# Mutating a minibinder against the ribonuclease P protein

The target was the protein component of ribonuclease P from Alphaproteobacteria, part of the enzyme that trims the 5′ ends of precursor tRNAs.

Target sequence: MDRLRQRADFLAVANGARANSTAFVLQGLRRDDDGPIRVGFTVTKKNGTATERNRIRRRLREVVKRVDVISMRPHHDYVLVGRRDALTRDFATMLDDLRSALRRLDRPAPKVPDKARNPNGMTRPLR

Starting minibinder, 78 residues: MQYFYADVDEDTAKKLYKAFKDDYKDDIIDIKEDDELPLYKVELNGETYSFLYIEDYGLAVSSDGKEDISPYFEKLLQ

Predicted starting complex, target first:
């Protein structure tokens, strides 16, 4: 499991799938290569001071280090977008949150009936 | 096209994005803004521009078109 470090890869993952959790947003994107799982971490300024944001990143890195590798998929990039709750949320709870978020990213979207299409726009069902 | 500006902070990235929207307002046909990621997408003339600020990495912009508008962004950042 490697660290995601390049801006292009963060931008690509941001356009991929997402799953919300209390302490973070999990993003994921499948790659078309044989490379390792890569994980990145970001925290926006609205979630705390620089010291608090560094602590959020550290706590989320630790959660990822302890998650079962079977919960993650090969050939994937993941990003955790940290939220302020990660400063204080119980560690075992965050670990369960990550497992749940990973399952939600991998789950096929339920079938949703198509909405009527508008010539000037489209309403997309959730997948 | 991809544009990367390492020395841009979050406030400057927001100002650049706002300037882009204002300068191209007559050409824009759709805007999708996600403040949580944050990811801002603007569609104009069949091209989509994606703006992402990444803590500690700066501003990343991409488009699905072939036109290179880096002189425009560089002028805004002066």
């Amino acid at each position: 499991m490697d660290r995601l470090r390049q801006r292009a890869d963060f931008l690509a993952v941001a356009n991929g799938a997402r799953a919300n959790s209390t302490a973070f947003v999990l993003q994921g994107l499948r790659r078309d290569d044989d490379g390792p799982i890569r994980v990145g971490f970001t925290v926006t300024k609205k979630n705390g001071t620089a010291t608090e944001r560094n602590r959020i990143r550290r706590r989320l890195r630790e959660v990822v280090k302890r998650v079962d590798v079977i919960s993650m998929r090969p050939h994937h990039d993941y990003v955790l977008v940290g939220r302020r709750d990660a400063l204080t949320r119980d560690f075992a709870t965050m670990l369960d949150d990550l497992r749940s978020a990973l399952r939600r990213l991998d789950r096929p979207a339920p079938k949703v009936p198509d909405k009527a299409r508008n010539p000037n726009g489209m309403t997309r069902p959730l997948r | 096209m991809q544009y990367f500006y390492a020395d841009v902070d979050e406030d400057t990235a927001k100002k650049l994005y706002k300037a882009f929207k204002d300068d191209y307002k007559d050409d824009i046909i759709d805007i999708k803004e996600d403040d949580e990621l944050p990811l801002y997408k603007v569609e104009l003339n069949g091209e989509t521009y994606s703006f992402l600020y990444i803590e500690d990495y700066g501003l990343a912009v991409s488009s699905d078109g072939k036109e290179d508008i880096s002189p425009y962004f560089e002028k805004l950042l002066q």

All structures and binding changes described here were predicted by computer, not observed in experiments.

The starting design laid its strands against a target helix. Binder F4, L39, L52, I54, Y57 and A60 together covered target R7, A8, F10, L11, A14 and N15, while binder K41 hydrogen-bonded to N15. Around this patch, binder D34, E36, E55 and D56 formed salt bridges with target R18, K46, R53 and R57, respectively. Each trial made a mutation in the incumbent, the best design up to that point, and was judged against it.

1. Changing A to M at position 60 was predicted to strengthen binding. On the binder's fifth strand, alanine had reached only target L11, whereas methionine lay against R7 as well. The longer side chain probably filled space between the leucine and the nonpolar stem of the arginine. The pose also shifted, bringing binder L37 to target R18 and moving binder I54 from target R7 to T42. This design became the incumbent.

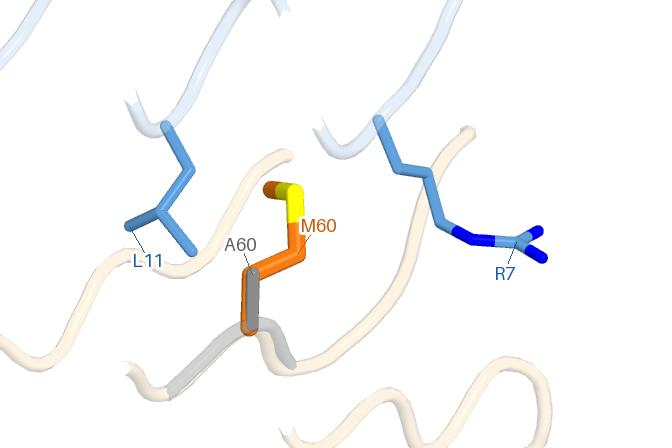
A to M at position 60, with the old binder laid onto the new pose, the old side chain in gray, the new in orange, and target R7 and L11 in blue. In every panel, a dashed line is a polar contact in that particular model; some don't hold up in repeat predictions, and the text doesn't count them.

2. With S to L at position 50, computed binding went up sharply. This fourth-strand residue traded a hydrogen bond to target N15 for nonpolar contact with it. The pose moved, and on the binder's first strand F4 left target R7 and A8, Y3 settled against A8 and L11, and Y5 met R7. The gain may have come from leucine burying more surface, from this rearrangement, or from both. L50 joined M60 in the incumbent.

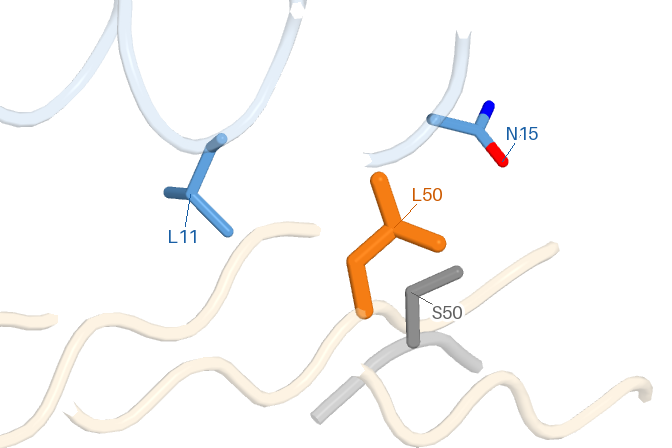
S to L at position 50, beside target L11 and N15.

3. Mutating D to T at position 7 left computed binding about the same. The loop aspartate had formed a salt bridge with target R7, which threonine only grazed. That bridge may have been worth little, or a new contact between binder D27 and target R124 may have offset its loss. The incumbent stayed.

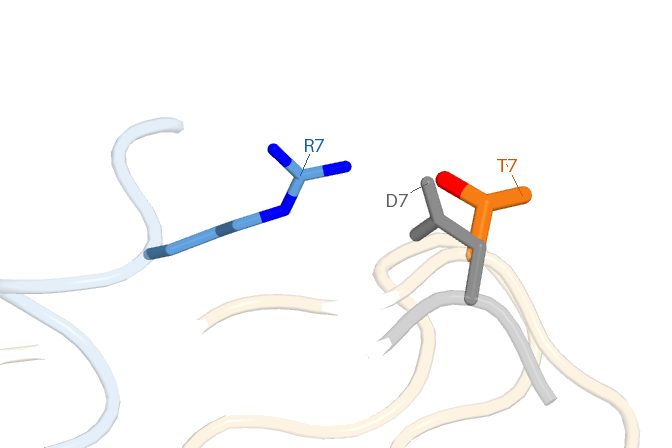
D to T at position 7, with target R7.

4. D to N at position 27 was predicted to destabilize the complex greatly and was dropped. The aspartate, in the binder's first helix, had only brushed target R124, and asparagine made no lasting contact. So small a local change hardly explained the result, although the negative charge may have attracted this basic target from a distance. The pose also shifted and the binder's first strand reverted: F4 returned to the target helix at the expense of Y3 and Y5.

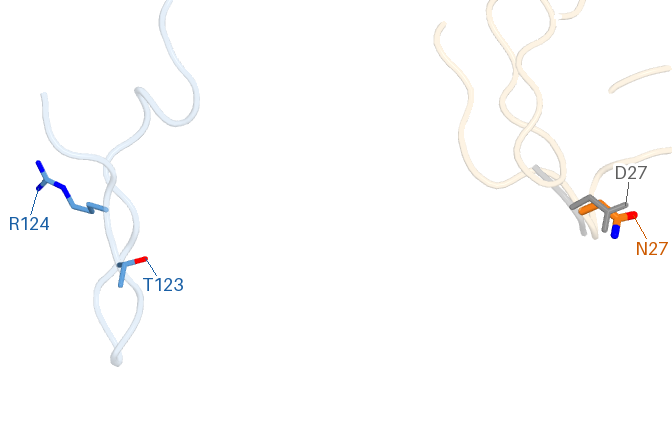
D to N at position 27, near target T123 and R124.

5. Computed binding went down steeply with Y to E at position 57. The fifth-strand tyrosine had rested against target R5, R7 and F10. Glutamate kept the backbone hydrogen bond to R7 and added a salt bridge to it, but gave up the ring's packing. A complementary charge apparently could not replace that broad surface, and tyrosine was retained.

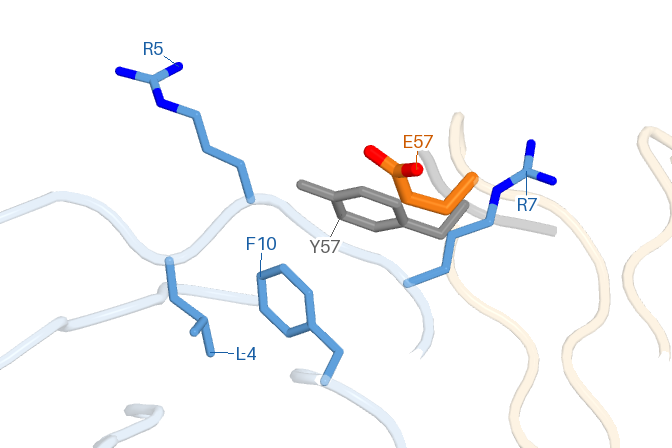
Y to E at position 57, with target L4, R5, R7 and F10.

6. D to S at position 35 made no appreciable difference to computed binding. Both versions of this loop residue merely skimmed target K46, which suggested that the aspartate had contributed little. The mutation was not carried forward.

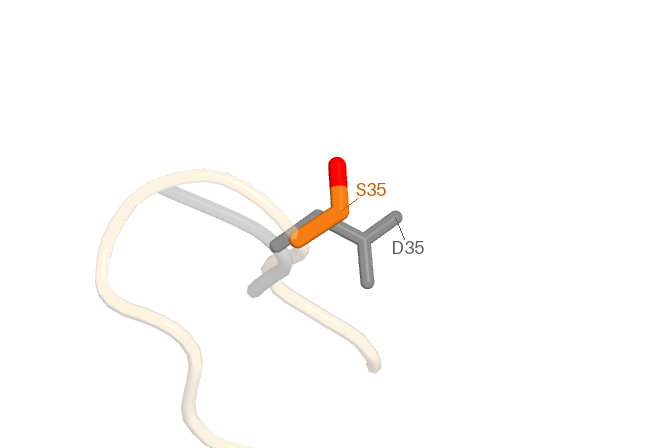
D to S at position 35, with no target residue near enough to be drawn.

7. The mutation D to V at position 23 was predicted to weaken binding severely. The backbone of this first-helix aspartate had hydrogen-bonded to target R124, while valine had no stable contact. The pose changed, and the binder's first strand again reverted to using F4. Valine lacks the charge and is less suited to helices than most nonpolar residues, either of which could have mattered. The incumbent kept D23.

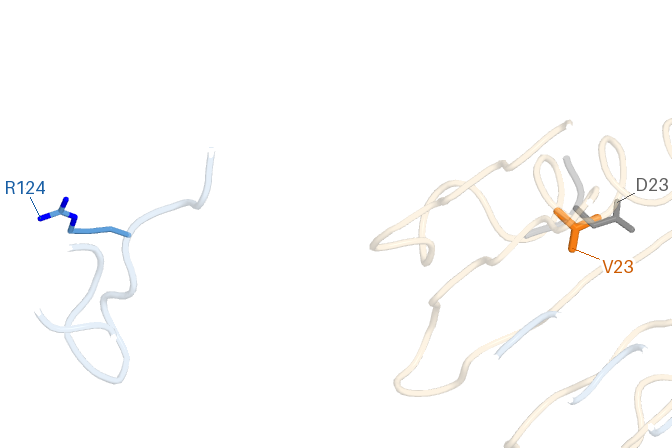
D to V at position 23, alongside target R124.

8. After I to L at position 69, computed binding went down. Isoleucine, in the binder's second helix, had nestled against target L126. Leucine did not hold that contact, and binder F20 also lost L126 as the pose shifted. Since the two side chains are the same size, the fit of this nonpolar cluster probably depended on where they branch. Isoleucine stayed.

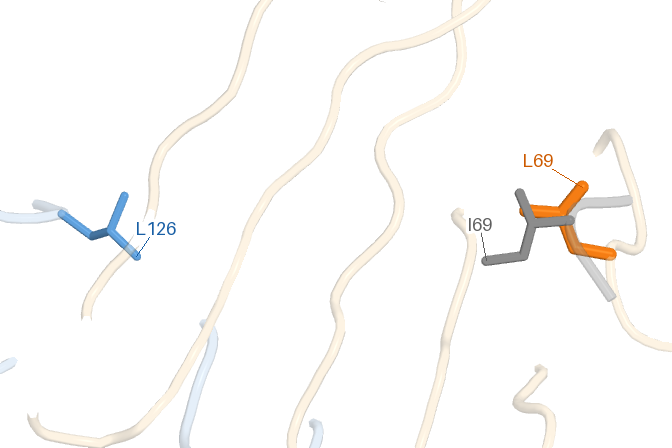
I to L at position 69, with target L126.

9. M to I at position 60 was predicted to leave binding essentially unchanged. Isoleucine preserved the contacts with target R7 and L11 and added A8, although binder Y3 lost its hold on A8 and L11. Together with trial 1, this suggested that the site rewarded more nonpolar bulk than alanine offered, without demanding a particular shape. Methionine remained in the incumbent.

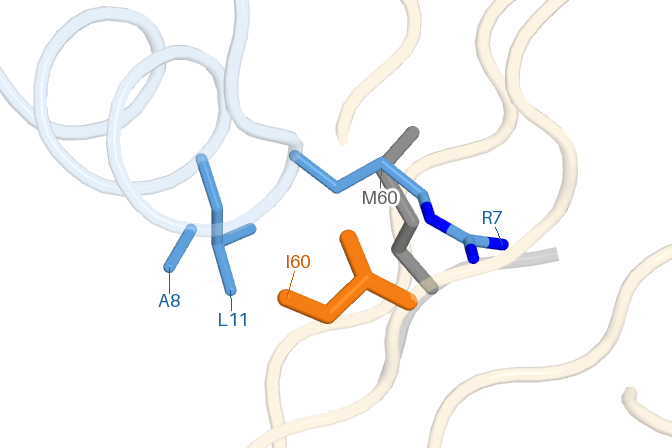
M to I at position 60, among target R7, A8 and L11.

10. Y to L at position 57 was predicted to destabilize the complex substantially and was set aside. Leucine still touched target R7 and F10 and kept the backbone hydrogen bond, but it no longer reached R5, and the binder's first strand reverted. Both replacements at this position lost target R5, so the reach of the aromatic ring seemed to matter beyond simple hydrophobicity.

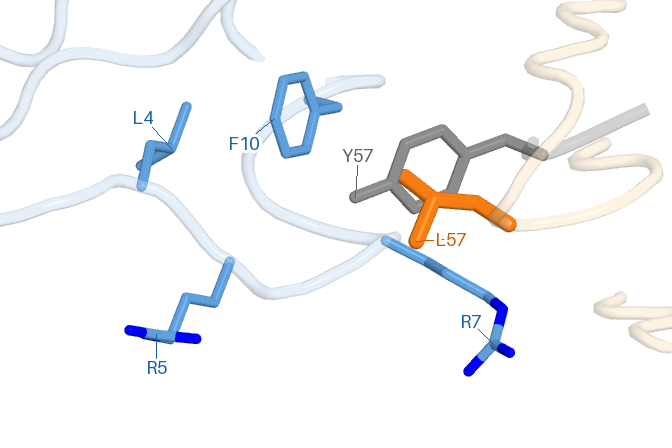
Y to L at position 57, with target L4, R5, R7 and F10.

11. E to Q at position 36 sent computed binding far down. In the incumbent, this loop glutamate formed salt bridges with target R18 and R83. Glutamine managed only a hydrogen bond to R18, the pose shifted, and the binder's first strand reverted. Because the two residues are nearly identical in shape, the lost charge was the likely cause. Glutamate was kept.

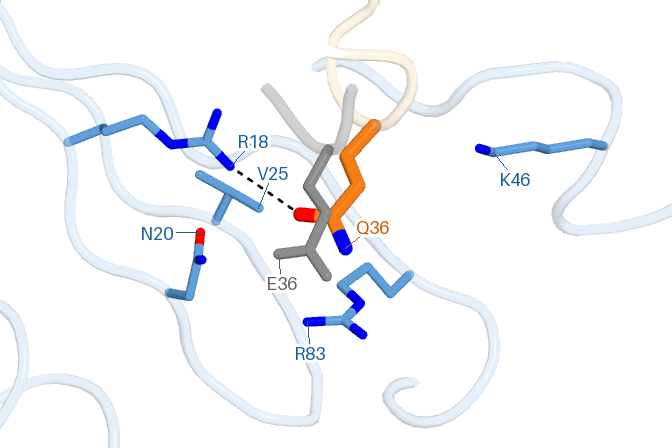
E to Q at position 36, with target R18, N20, V25, K46 and R83.

12. Changing L to F at position 52 was predicted to weaken binding greatly. The fourth-strand leucine had sat against target F10 and L11, whereas phenylalanine met A14 instead. In a binder loop, L37 lost target R18 and Q27, and P38 lost target T44. The ring was probably too bulky for the space that leucine had filled, and the incumbent stood.

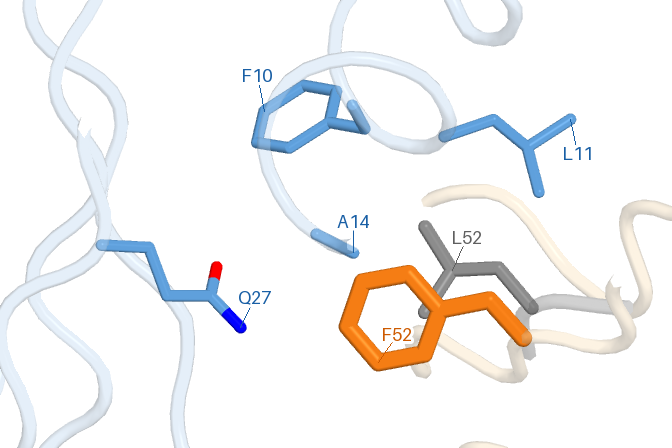
L to F at position 52, with target F10, L11, A14 and Q27.

13. Computed binding went down heavily with N to L at position 45. This loop asparagine had hydrogen-bonded to the backbone of target R124. Leucine, whose side chain cannot do so, made only glancing contact with target M122, T123 and R124. Yet the same bond had vanished harmlessly in trial 6, so other losses may have contributed, including binder F20's contact with target L126 and binder E36's bridge to target R18. The mutation was discarded.

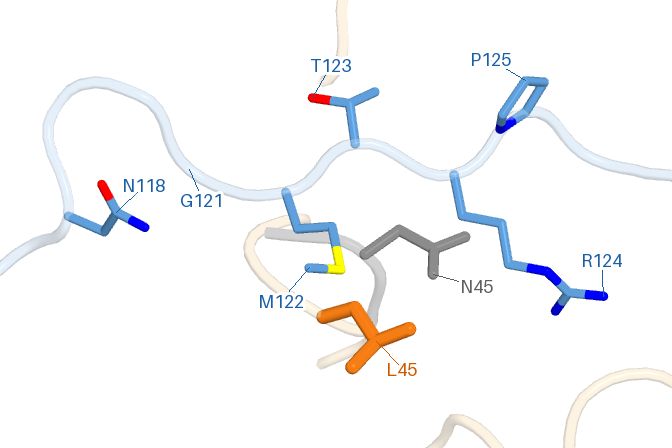
N to L at position 45, with target N118, G121, M122, T123, R124 and P125.

14. Y to S at position 5 was predicted to destabilize the complex. The first-strand tyrosine had lain along target R7 and hydrogen-bonded to the backbone of target A8. Serine scarcely reached R7, and binder D7 lost its salt bridge there too. Serine retained a hydroxyl but was presumably too short to place it usefully, so tyrosine stayed.

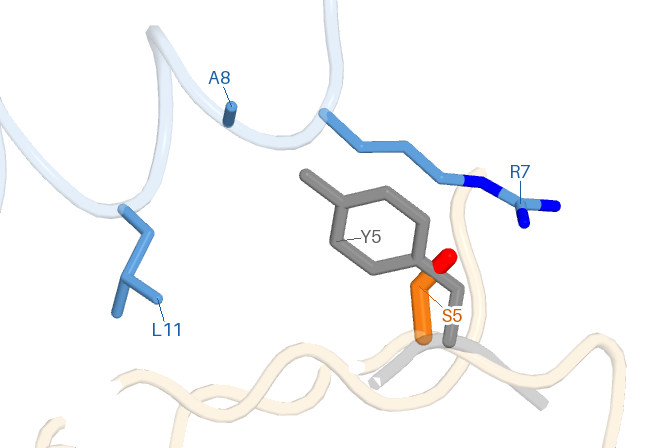
Y to S at position 5, near target R7, A8 and L11.

15. With E to D at position 55, computed binding held steady. The shorter loop residue kept both the contact with target K45 and the salt bridge with target R53. Side-chain length appeared to matter little as long as the charge was present. The incumbent was unchanged.

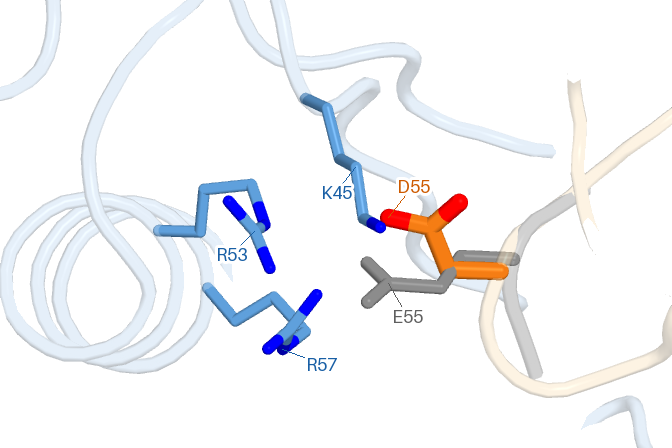
E to D at position 55, with target K45, R53 and R57.

16. L to M at position 52 was predicted to weaken binding by a wide margin and was not adopted. Methionine kept target L11 but exchanged F10 for A14, while the pose shifted and the binder's first strand reverted. Phenylalanine had also lost target F10, which suggested that this site favored the compact, branched shape of leucine.

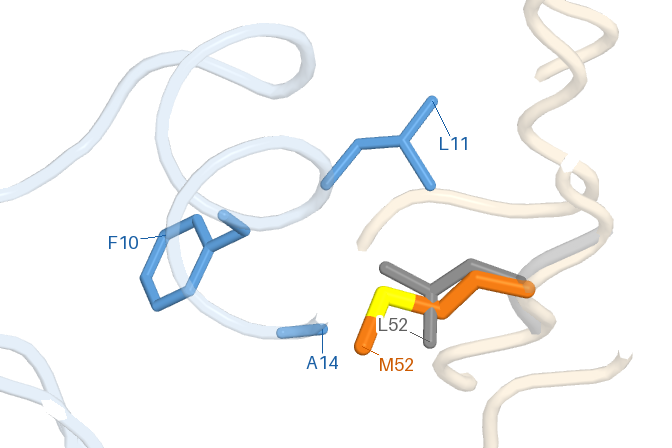
L to M at position 52, with the old binder laid onto the new pose, beside target F10, L11 and A14.

The best design overall was that of trial 2, combining A to M at position 60 with S to L at position 50. Its interface was modelled with confidence, and its computed binding was far above that of the starting design.

Final sequence: MQYFYADVDEDTAKKLYKAFKDDYKDDIIDIKEDDELPLYKVELNGETYLFLYIEDYGLMVSSDGKEDISPYFEKLLQ

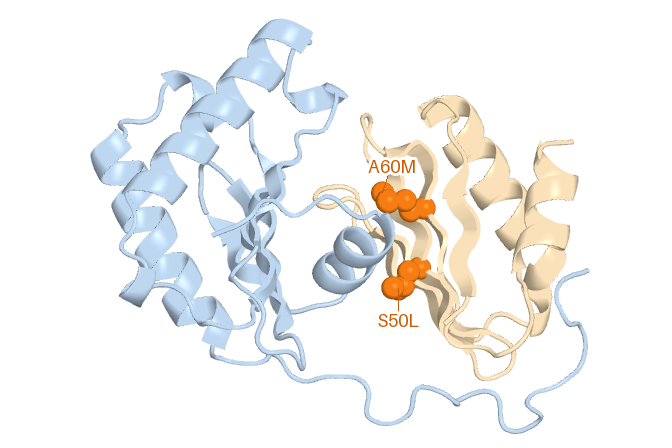
The whole final complex, with the target in pale blue, the binder in pale orange and the side chains that differ from the start as orange spheres.

Against this target, the predictions favored close nonpolar coverage of its helix from R7 to N15. On the binder, that meant leucine at 50, methionine or isoleucine at 60, leucine at 52, and tyrosines at 5 and 57. They also favored acidic residues facing the target's arginines: glutamate at 36 for R18 and R83, and either acid at 55 for R53. Near the target's tail, around R124 and L126, they preferred aspartates at binder positions 23 and 27, asparagine at 45 and isoleucine at 69. Positions 7 and 35 tolerated the small polar replacements tried. The changes to avoid, by these predictions, were removing the charge at 23, 27 or 36, giving up the rings at 5 or 57, placing leucine at 45, and treating nonpolar side chains as interchangeable at 52 or 69.